Editing a nanobody against L-fucose mutarotase

The surface this nanobody covers on bacterial L-fucose mutarotase is built around a stretch of helix, where two isoleucines and a tryptophan lie beside two glutamates and a lysine. Neighbouring loops complete the site. All the structures and binding effects we discuss come from computation, and none from experiment.

Here is the target: MLKGISPLISPELLRFLMEMGHGDEIVFGDSNFPAASHAQRLVRADGHSITALLGAILPLFPLDYAVDYTAVLMVFRGDKEPDVWSKYKEILEIWSDGNKQFLTLPKPDFYERAKKAHCIVATSESEGFANMIIRKGVIRL

And here is the starting nanobody: EVQLVESGGGLVQAGESLRLSCAASGSTSGIKWMGWYRQPPGKQREGVAAILRDGSTMYAESVKGRFAISKANAKNTVYLQMNSLRPEDTAVYYCKVGTSRGIYWGQGTQVTVSS

The predicted pose of the binder on its target:
Amino acid sequence: MLKGISPLISPELLRFLMEMGHGDEIVFGDSNFPAASHAQRLVRADGHSITALLGAILPLFPLDYAVDYTAVLMVFRGDKEPDVWSKYKEILEIWSDGNKQFLTLPKPDFYERAKKAHCIVATSESEGFANMIIRKGVIRL
Amino acid sequence: EVQLVESGGGLVQAGESLRLSCAASGSTSGIKWMGWYRQPPGKQREGVAAILRDGSTMYAESVKGRFAISKANAKNTVYLQMNSLRPEDTAVYYCKVGTSRGIYWGQGTQVTVSS
């Protein structure tokens, strides 16, 4: 463990977060997401929700301000948005300096974008349609 | 529309404590969370702490164990108890509130910690 680094962030996850450059993406897959078959680099975060991981990562992770969205979500086709999306908005609002919306992609496009991401985090998030992609920005020193 | 009024800032010596307050008024029934940001001299604004409607709290790792966020629901007021202050905690502290209608910021209160 390191001072200032949440214990939810494994050494391997921390390495990948540090390796990412401006514009690189990281994917958080819910429990049904085909993370292992789609990842260039796979990190397992079994036993953790996507919301818990976001709360640990976002204090360290600069979101890309060159785009006008905070995260990419997979399109939901139904009467009601998944409840977890409102939790994502709250966490992103708390830890980011901006009021931006989500970008949504149809499943085939989401999967293709996920294959190009720097890494995919496999989680135990049990809510459906909970997959998320965030994009690394620039740290201004 | 939400109006935020911060108070409690000031000049203190290292090791001392301060308590910040932020009172929300206006259309407060839609508040989802309340929190604190700070902007150190010459640096970007950074998140410090937040408290959600259900009372759960989140902290930046740099302040965990020293700062405590709390709220008084009847007053729509959020507090930041800052203990064991360090010169590095010197910043303008901003109240921030998330609502169903958007994000609102206070005007900021200066906290200066001298060695």
């Amino acid at each position: 463990m390191l001072k200032g680094i949440s214990p939810l962030i494994s050494p391997e996850l921390l390495r990948f977060l540090m390796e990412m450059g401006h514009g690189d993406e990281i994917v958080f897959g819910d429990s049904n997401f085909p993370a292992a078959s789609h990842a260039q680099r796979l990190v397992r975060a079994d036993g953790h929700s996507i919301t818990a991981l976001l709360g640990a990562i976002l204090p360290l992770f600069p979101l890309d301000y060159a785009v006008d969205y905070t995260a990419v979500l997979m399109v939901f086709r139904g009467d009601k948005e998944p409840d977890v999306w409102s939790k994502y908005k709250e966490i992103l609002e708390i830890w980011s300096d901006g009021n931006k919306q989500f970008l949504t992609l149809p499943k085939p496009d989401f999967y293709e974008r996920a294959k190009k991401a720097h890494c995919i985090v496999a989680t135990s998030e049990s809510e459906g349609f909970a997959n998320m992609i965030i994009r690394k920005g620039v740290i201004r020193l | 529309e939400v109006q935020l009024v911060e108070s409690g800032g000031g000049l203190v010596q290292a090791g001392e404590s301060l308590r910040l307050s932020c009172a929300a008024s206006g259309s407060t029934s839609g508040i989802k969370w309340m929190g604190w940001y700070r902007q150190p001299p010459g640096k970007q604004r950074e998140g410090v702490a937040a408290i959600l409607r259900d009372g759960s709290t989140m902290y930046a790792e740099s302040v965990k164990g020293r700062f405590a966020i709390s709220k008084a629901n009847a007053k729509n007021t959020v507090y930041l108890q800052m203990n064991s202050l360090r010169p590095e905690d010197t910043a303008v502290y901003y109240c921030k509130v998330g609502t169903s209608r958007g994000i609102y910021w206070g005007q900021g209160t200066q906290v200066t910690v001298s060695s």

Residues are numbered sequentially along each chain, without an antibody scheme. At the start, the nanobody's Trp33, Tyr37 and Ala50 gather around target Ile94, while its Lys32, Trp33, Lys96 and Ile103 meet target Glu93. Each round makes one edit to the best design so far, which we call the parent.

We begin in CDR3 with Gly102 to Asp. The glycine only grazes target Asn99. Predicted binding is reduced, and we keep the starting design. The variant cannot be placed on the target with confidence, so there are no new contacts to read. The loop may need the backbone freedom of glycine, or an added negative charge may sit badly near an acidic surface.

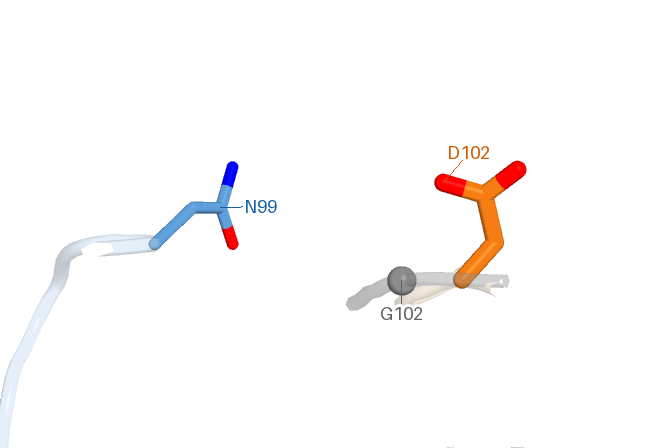
Gly102 to Asp is shown near target Asn99, with the old residue in gray, the new one in orange and the target in blue. These views use one predicted model apiece and draw its polar contacts as dashes; the discussion ignores those that don't recur across predictions.

Round two moves next door, with Ile103 to Phe. The isoleucine rests against target Glu93 and Asn99. Predicted binding is greatly improved, and this design becomes the parent. Phenylalanine touches the same residues, and its broad, flat ring may cover them more fully. Elsewhere, nanobody Leu52 gains contact with target Ile94, while nanobody Lys96 loses its hydrogen bonds to the backbone of target Glu93 and Ser96. Part of the benefit may therefore come from the whole interface settling differently.

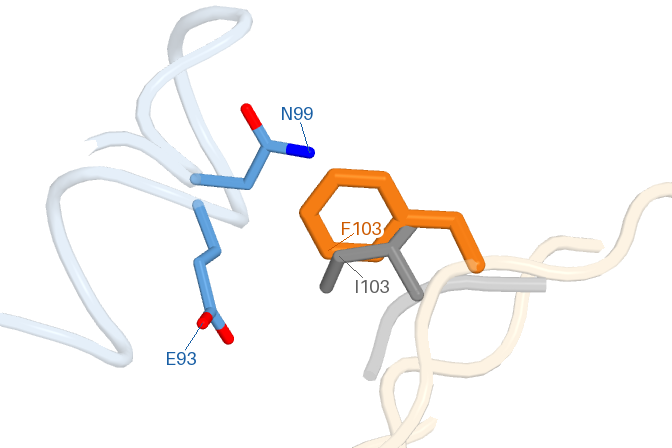
Ile103 to Phe is shown with target Glu93 and Asn99.

In round three the edit is Leu52 to Met, in CDR2. The leucine lies against target Lys87, Glu90 and Ile94. The swap is predicted to be roughly neutral, so the parent keeps its leucine. Methionine holds on to Glu90 alone, but it is nonpolar and of similar size, which may be enough to make it an adequate substitute.

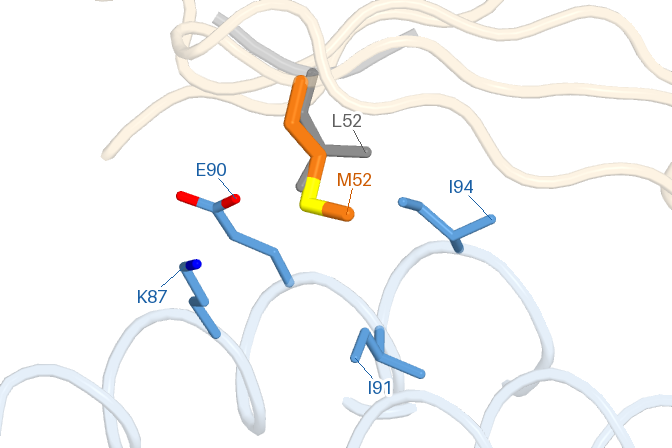
Leu52 to Met is shown among target Lys87, Glu90, Ile91 and Ile94.

Round four takes us to CDR1, with Trp33 to Asn. The tryptophan presses against target Glu90, Glu93 and Ile94, and forms a hydrogen bond to Glu93. Predicted binding is sharply reduced, and the edit is dropped. No reliable bound arrangement emerges. Asparagine can donate a hydrogen bond too, but it is probably too short to span the piece of helix that the indole ring covers.

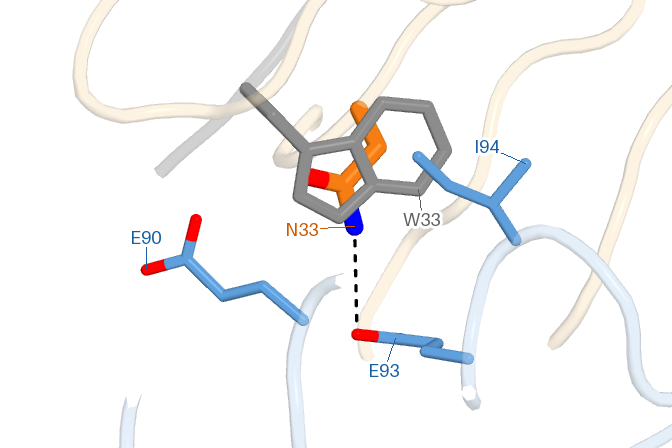
Trp33 to Asn is shown with target Glu90, Glu93 and Ile94.

Next comes Trp33 to Ile, which puts a branched hydrocarbon where the ring meets those same target residues. This is predicted to be strongly deleterious, and the parent stands. Again the nanobody's position is uncertain. It seems that hydrophobic character alone is insufficient here, since isoleucine has neither the flat face nor the hydrogen bond donor of tryptophan.

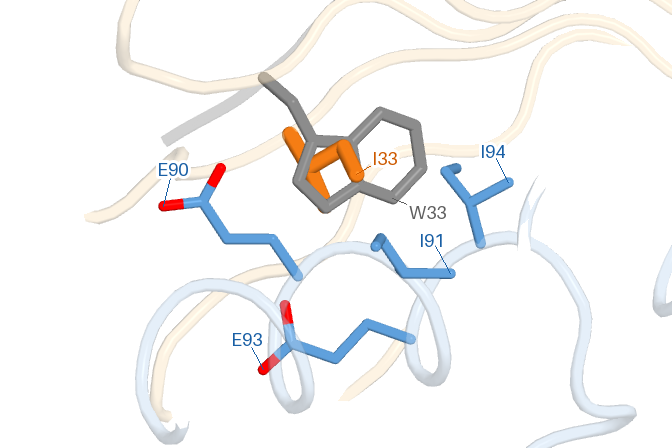
Trp33 to Ile is shown with target Glu90, Ile91, Glu93 and Ile94.

Round six tries Trp33 to Met, exchanging the ring over target Glu90, Glu93 and Ile94 for a long, flexible side chain. Predicted binding is greatly reduced, so tryptophan stays. The model gives no dependable complex. Taken together, these replacements suggest that the site wants the indole's size, shape or hydrogen bond, though they cannot tell us which matters most.

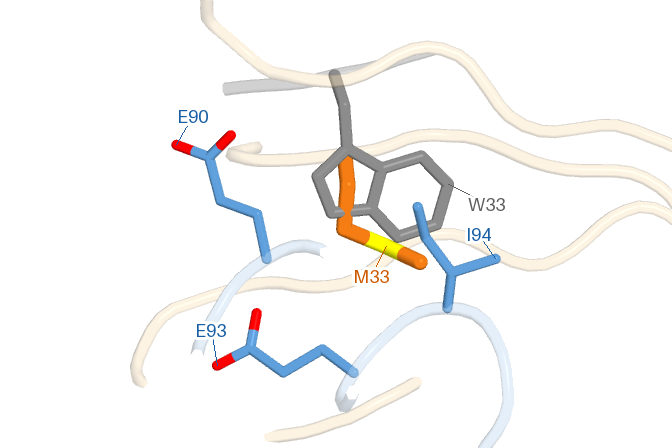
Trp33 to Met is shown beside target Glu90, Glu93 and Ile94.

Back in CDR2, round seven is Met58 to Lys. In the parent, the methionine nestles against target Ile91 and Trp95. The edit is predicted to be highly deleterious and is set aside. We have no trustworthy structure for the variant, but the chemistry suggests a reason. Lysine is also long and flexible, yet it ends in a charge, which is costly to take out of water and put against nonpolar side chains.

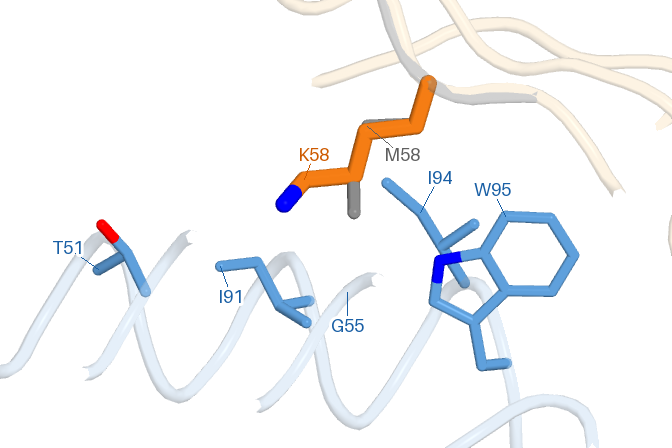
Met58 to Lys is overlaid on the parent's pose, with target Thr51, Gly55, Ile91, Ile94 and Trp95.

Round eight, Leu52 to Gly, removes the side chain that meets target Lys87, Glu90 and Ile94. The result is a large reduction in predicted binding, and we keep the parent. The variant finds no convincing seat on the target. Glycine probably leaves a gap over the helix, and it may also loosen the loop.

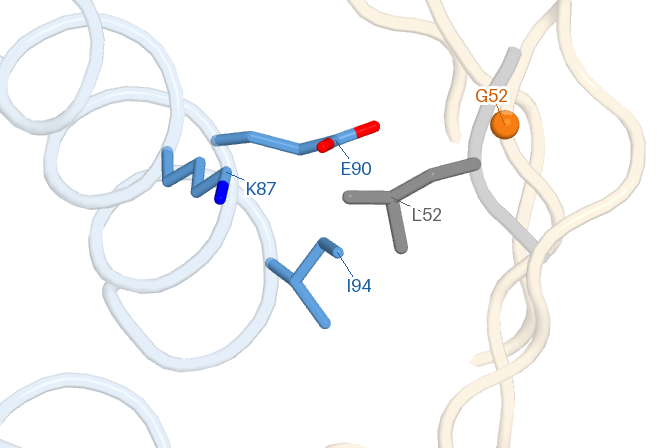
Leu52 to Gly is shown with target Lys87, Glu90 and Ile94.

With Leu52 to Asn, round nine offers those same target residues a polar side chain of roughly leucine's shape. Predicted binding is much reduced, and the edit is discarded. Here too the bound position is unresolved. An amide gives up favorable interactions with water when it is buried, and it may find nothing here to replace them.

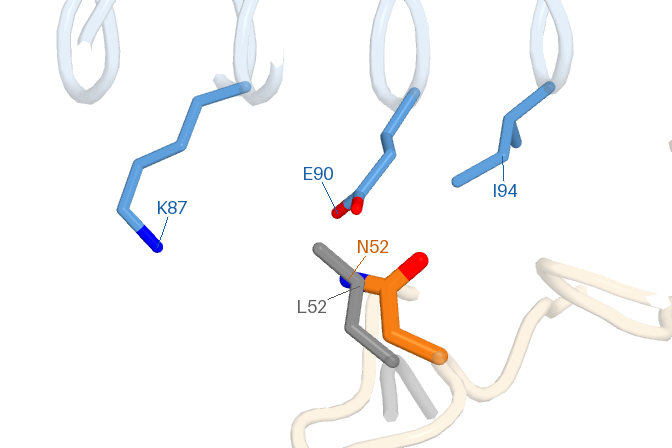
Leu52 to Asn is shown beside target Lys87, Glu90 and Ile94.

Round ten is Leu52 to His, placing a polar ring where leucine contacts target Lys87, Glu90 and Ile94. It is predicted to be strongly deleterious, so leucine remains. No clear binding mode is found. With methionine tolerated, and glycine, asparagine and histidine all costly, the simplest reading is that this position needs a reasonably large, nonpolar side chain.

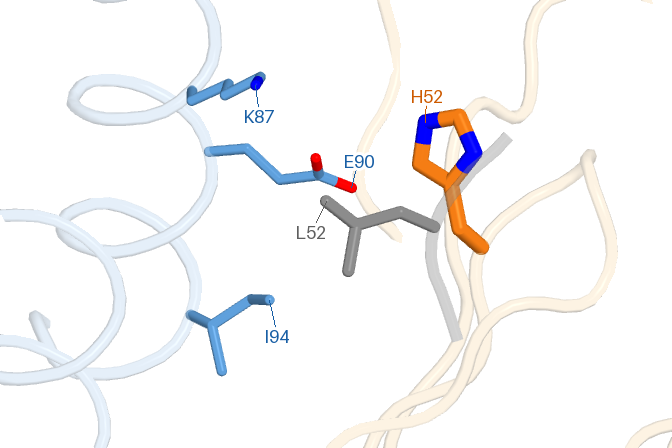
Leu52 to His is shown among target Lys87, Glu90 and Ile94.

Further along CDR2, round eleven changes Ser56 to Ile. The serine only brushes target Lys87. Predicted binding is greatly reduced, and the serine is kept. Isoleucine makes no lasting contact with the target, and nanobody Leu52 loses its contact with target Glu90. A bulky, branched residue may disturb the loop's shape, but the contacts alone do not explain so large an effect.

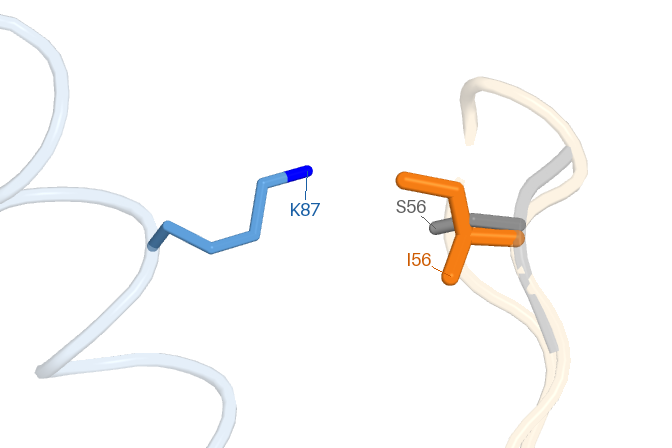
Ser56 to Ile is shown near target Lys87.

Round twelve, in the same loop, is Arg53 to Ser. The arginine has no consistent contact with the target. This edit is predicted to be strongly beneficial, and it joins Phe103 in a new parent. Ser53 forms hydrogen bonds to target Glu90 through both its backbone and its side chain. A small residue probably lets the loop come close enough for both to reach the glutamate. There are changes further away as well: nanobody Lys96 gains a salt bridge with target Asp97, nanobody Phe103 now leans on that aspartate too, and nanobody Lys32 loses its salt bridge with target Glu93. The gain may reflect this wider rearrangement along with the new hydrogen bonds.

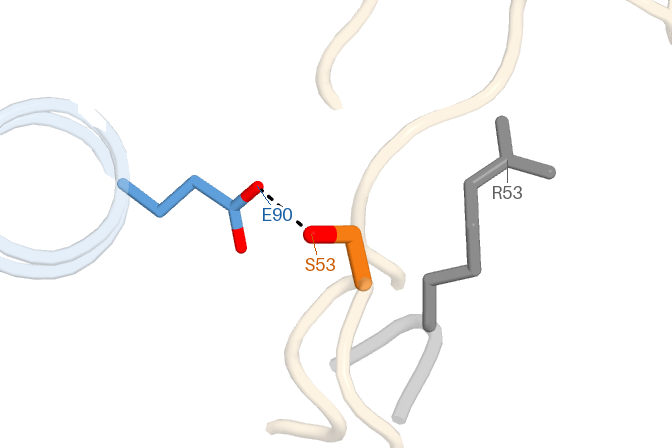
Arg53 to Ser is shown with target Glu90.

Round thirteen edits that position again, with Ser53 to Tyr, replacing the residue that is hydrogen bonded to target Glu90. Predicted binding is sharply reduced, and we stay with serine. The variant cannot be reliably positioned. Tyrosine also has a hydroxyl, but carries it at the far end of a large ring. Both it and arginine fare much worse than serine, which suggests that small size matters here.

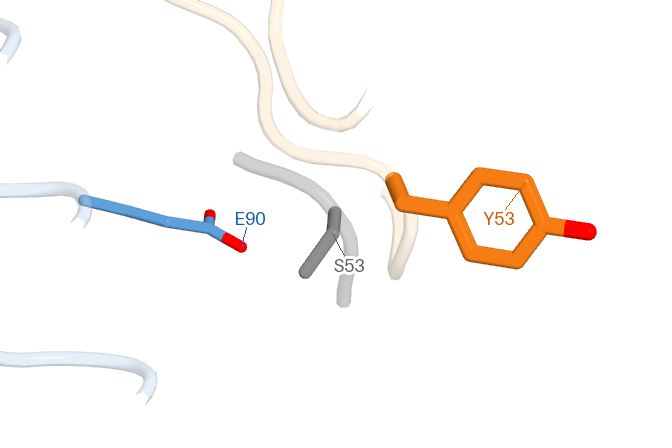
Ser53 to Tyr is overlaid on the parent's pose, beside target Glu90.

In round fourteen we have Tyr59 to Thr, at the end of CDR2. The tyrosine makes only glancing contact with target Trp95. Predicted binding is essentially unchanged, and the parent is retained. Threonine touches Trp95 just as lightly, so the aromatic ring at this position appears to add little to the interface.

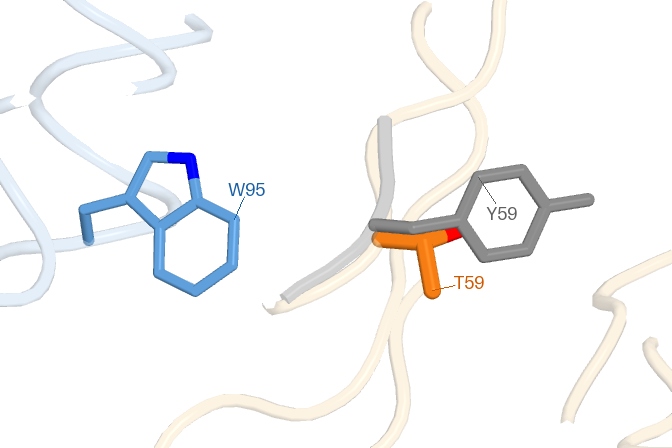
Tyr59 to Thr is shown near target Trp95.

Round fifteen revisits Trp33 to Ile, now in the parent that carries Ser53. The tryptophan still covers target Glu90, Glu93 and Ile94, with its hydrogen bond to Glu93. Once more the edit is predicted to be highly deleterious, and it is not kept. No well-defined complex results, so the new hydrogen bonds to Glu90 apparently cannot make up for losing the indole.

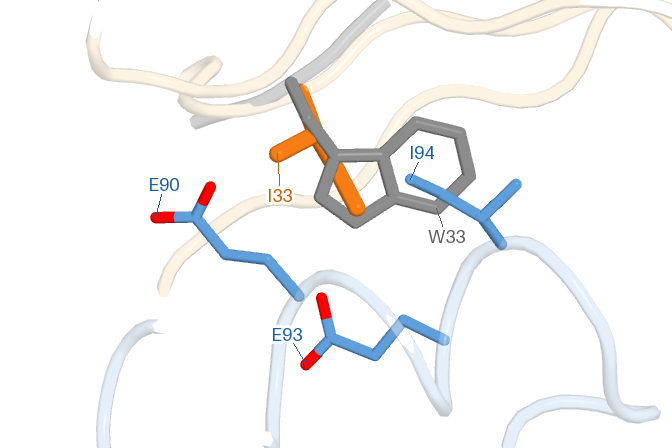
Trp33 to Ile is shown beside target Glu90, Glu93 and Ile94.

The best design overall comes from round twelve and carries Ile103 to Phe and Arg53 to Ser. Its predicted binding is greatly improved over the start, and its interface is modelled with confidence.

Here is its sequence: EVQLVESGGGLVQAGESLRLSCAASGSTSGIKWMGWYRQPPGKQREGVAAILSDGSTMYAESVKGRFAISKANAKNTVYLQMNSLRPEDTAVYYCKVGTSRGFYWGQGTQVTVSS

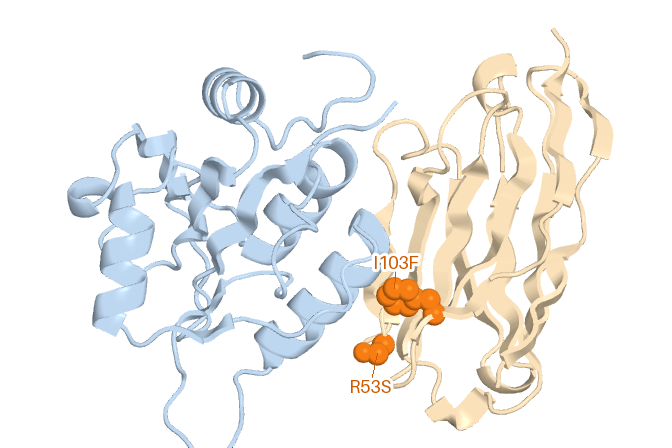
The whole final complex is shown with the target in pale blue, the nanobody in pale orange and the side chains that differ from the start as orange spheres.

So what does this target want from a binder? The predictions favor nonpolar cover for its exposed helix. On the nanobody, that means tryptophan at 33 over target Glu90, Glu93 and Ile94, leucine or methionine at 52, and an uncharged side chain such as methionine at 58 against target Ile91 and Trp95. They also favor a small hydrogen-bonding serine at 53 facing target Glu90, and a phenylalanine ring at 103 over target Glu93, Asp97 and Asn99. In the final model, nanobody Asp54 and Lys96 add salt bridges to target Lys87 and Asp97 respectively, though no edit tests them directly.

The predictions argue against trading Trp33 for something smaller, making position 52 tiny or polar, putting a positive charge at 58, or placing a large residue at 53. Even positions that hardly meet the target call for care: threonine is tolerated at 59, but isoleucine at 56 and aspartate at 102 both reduce predicted binding.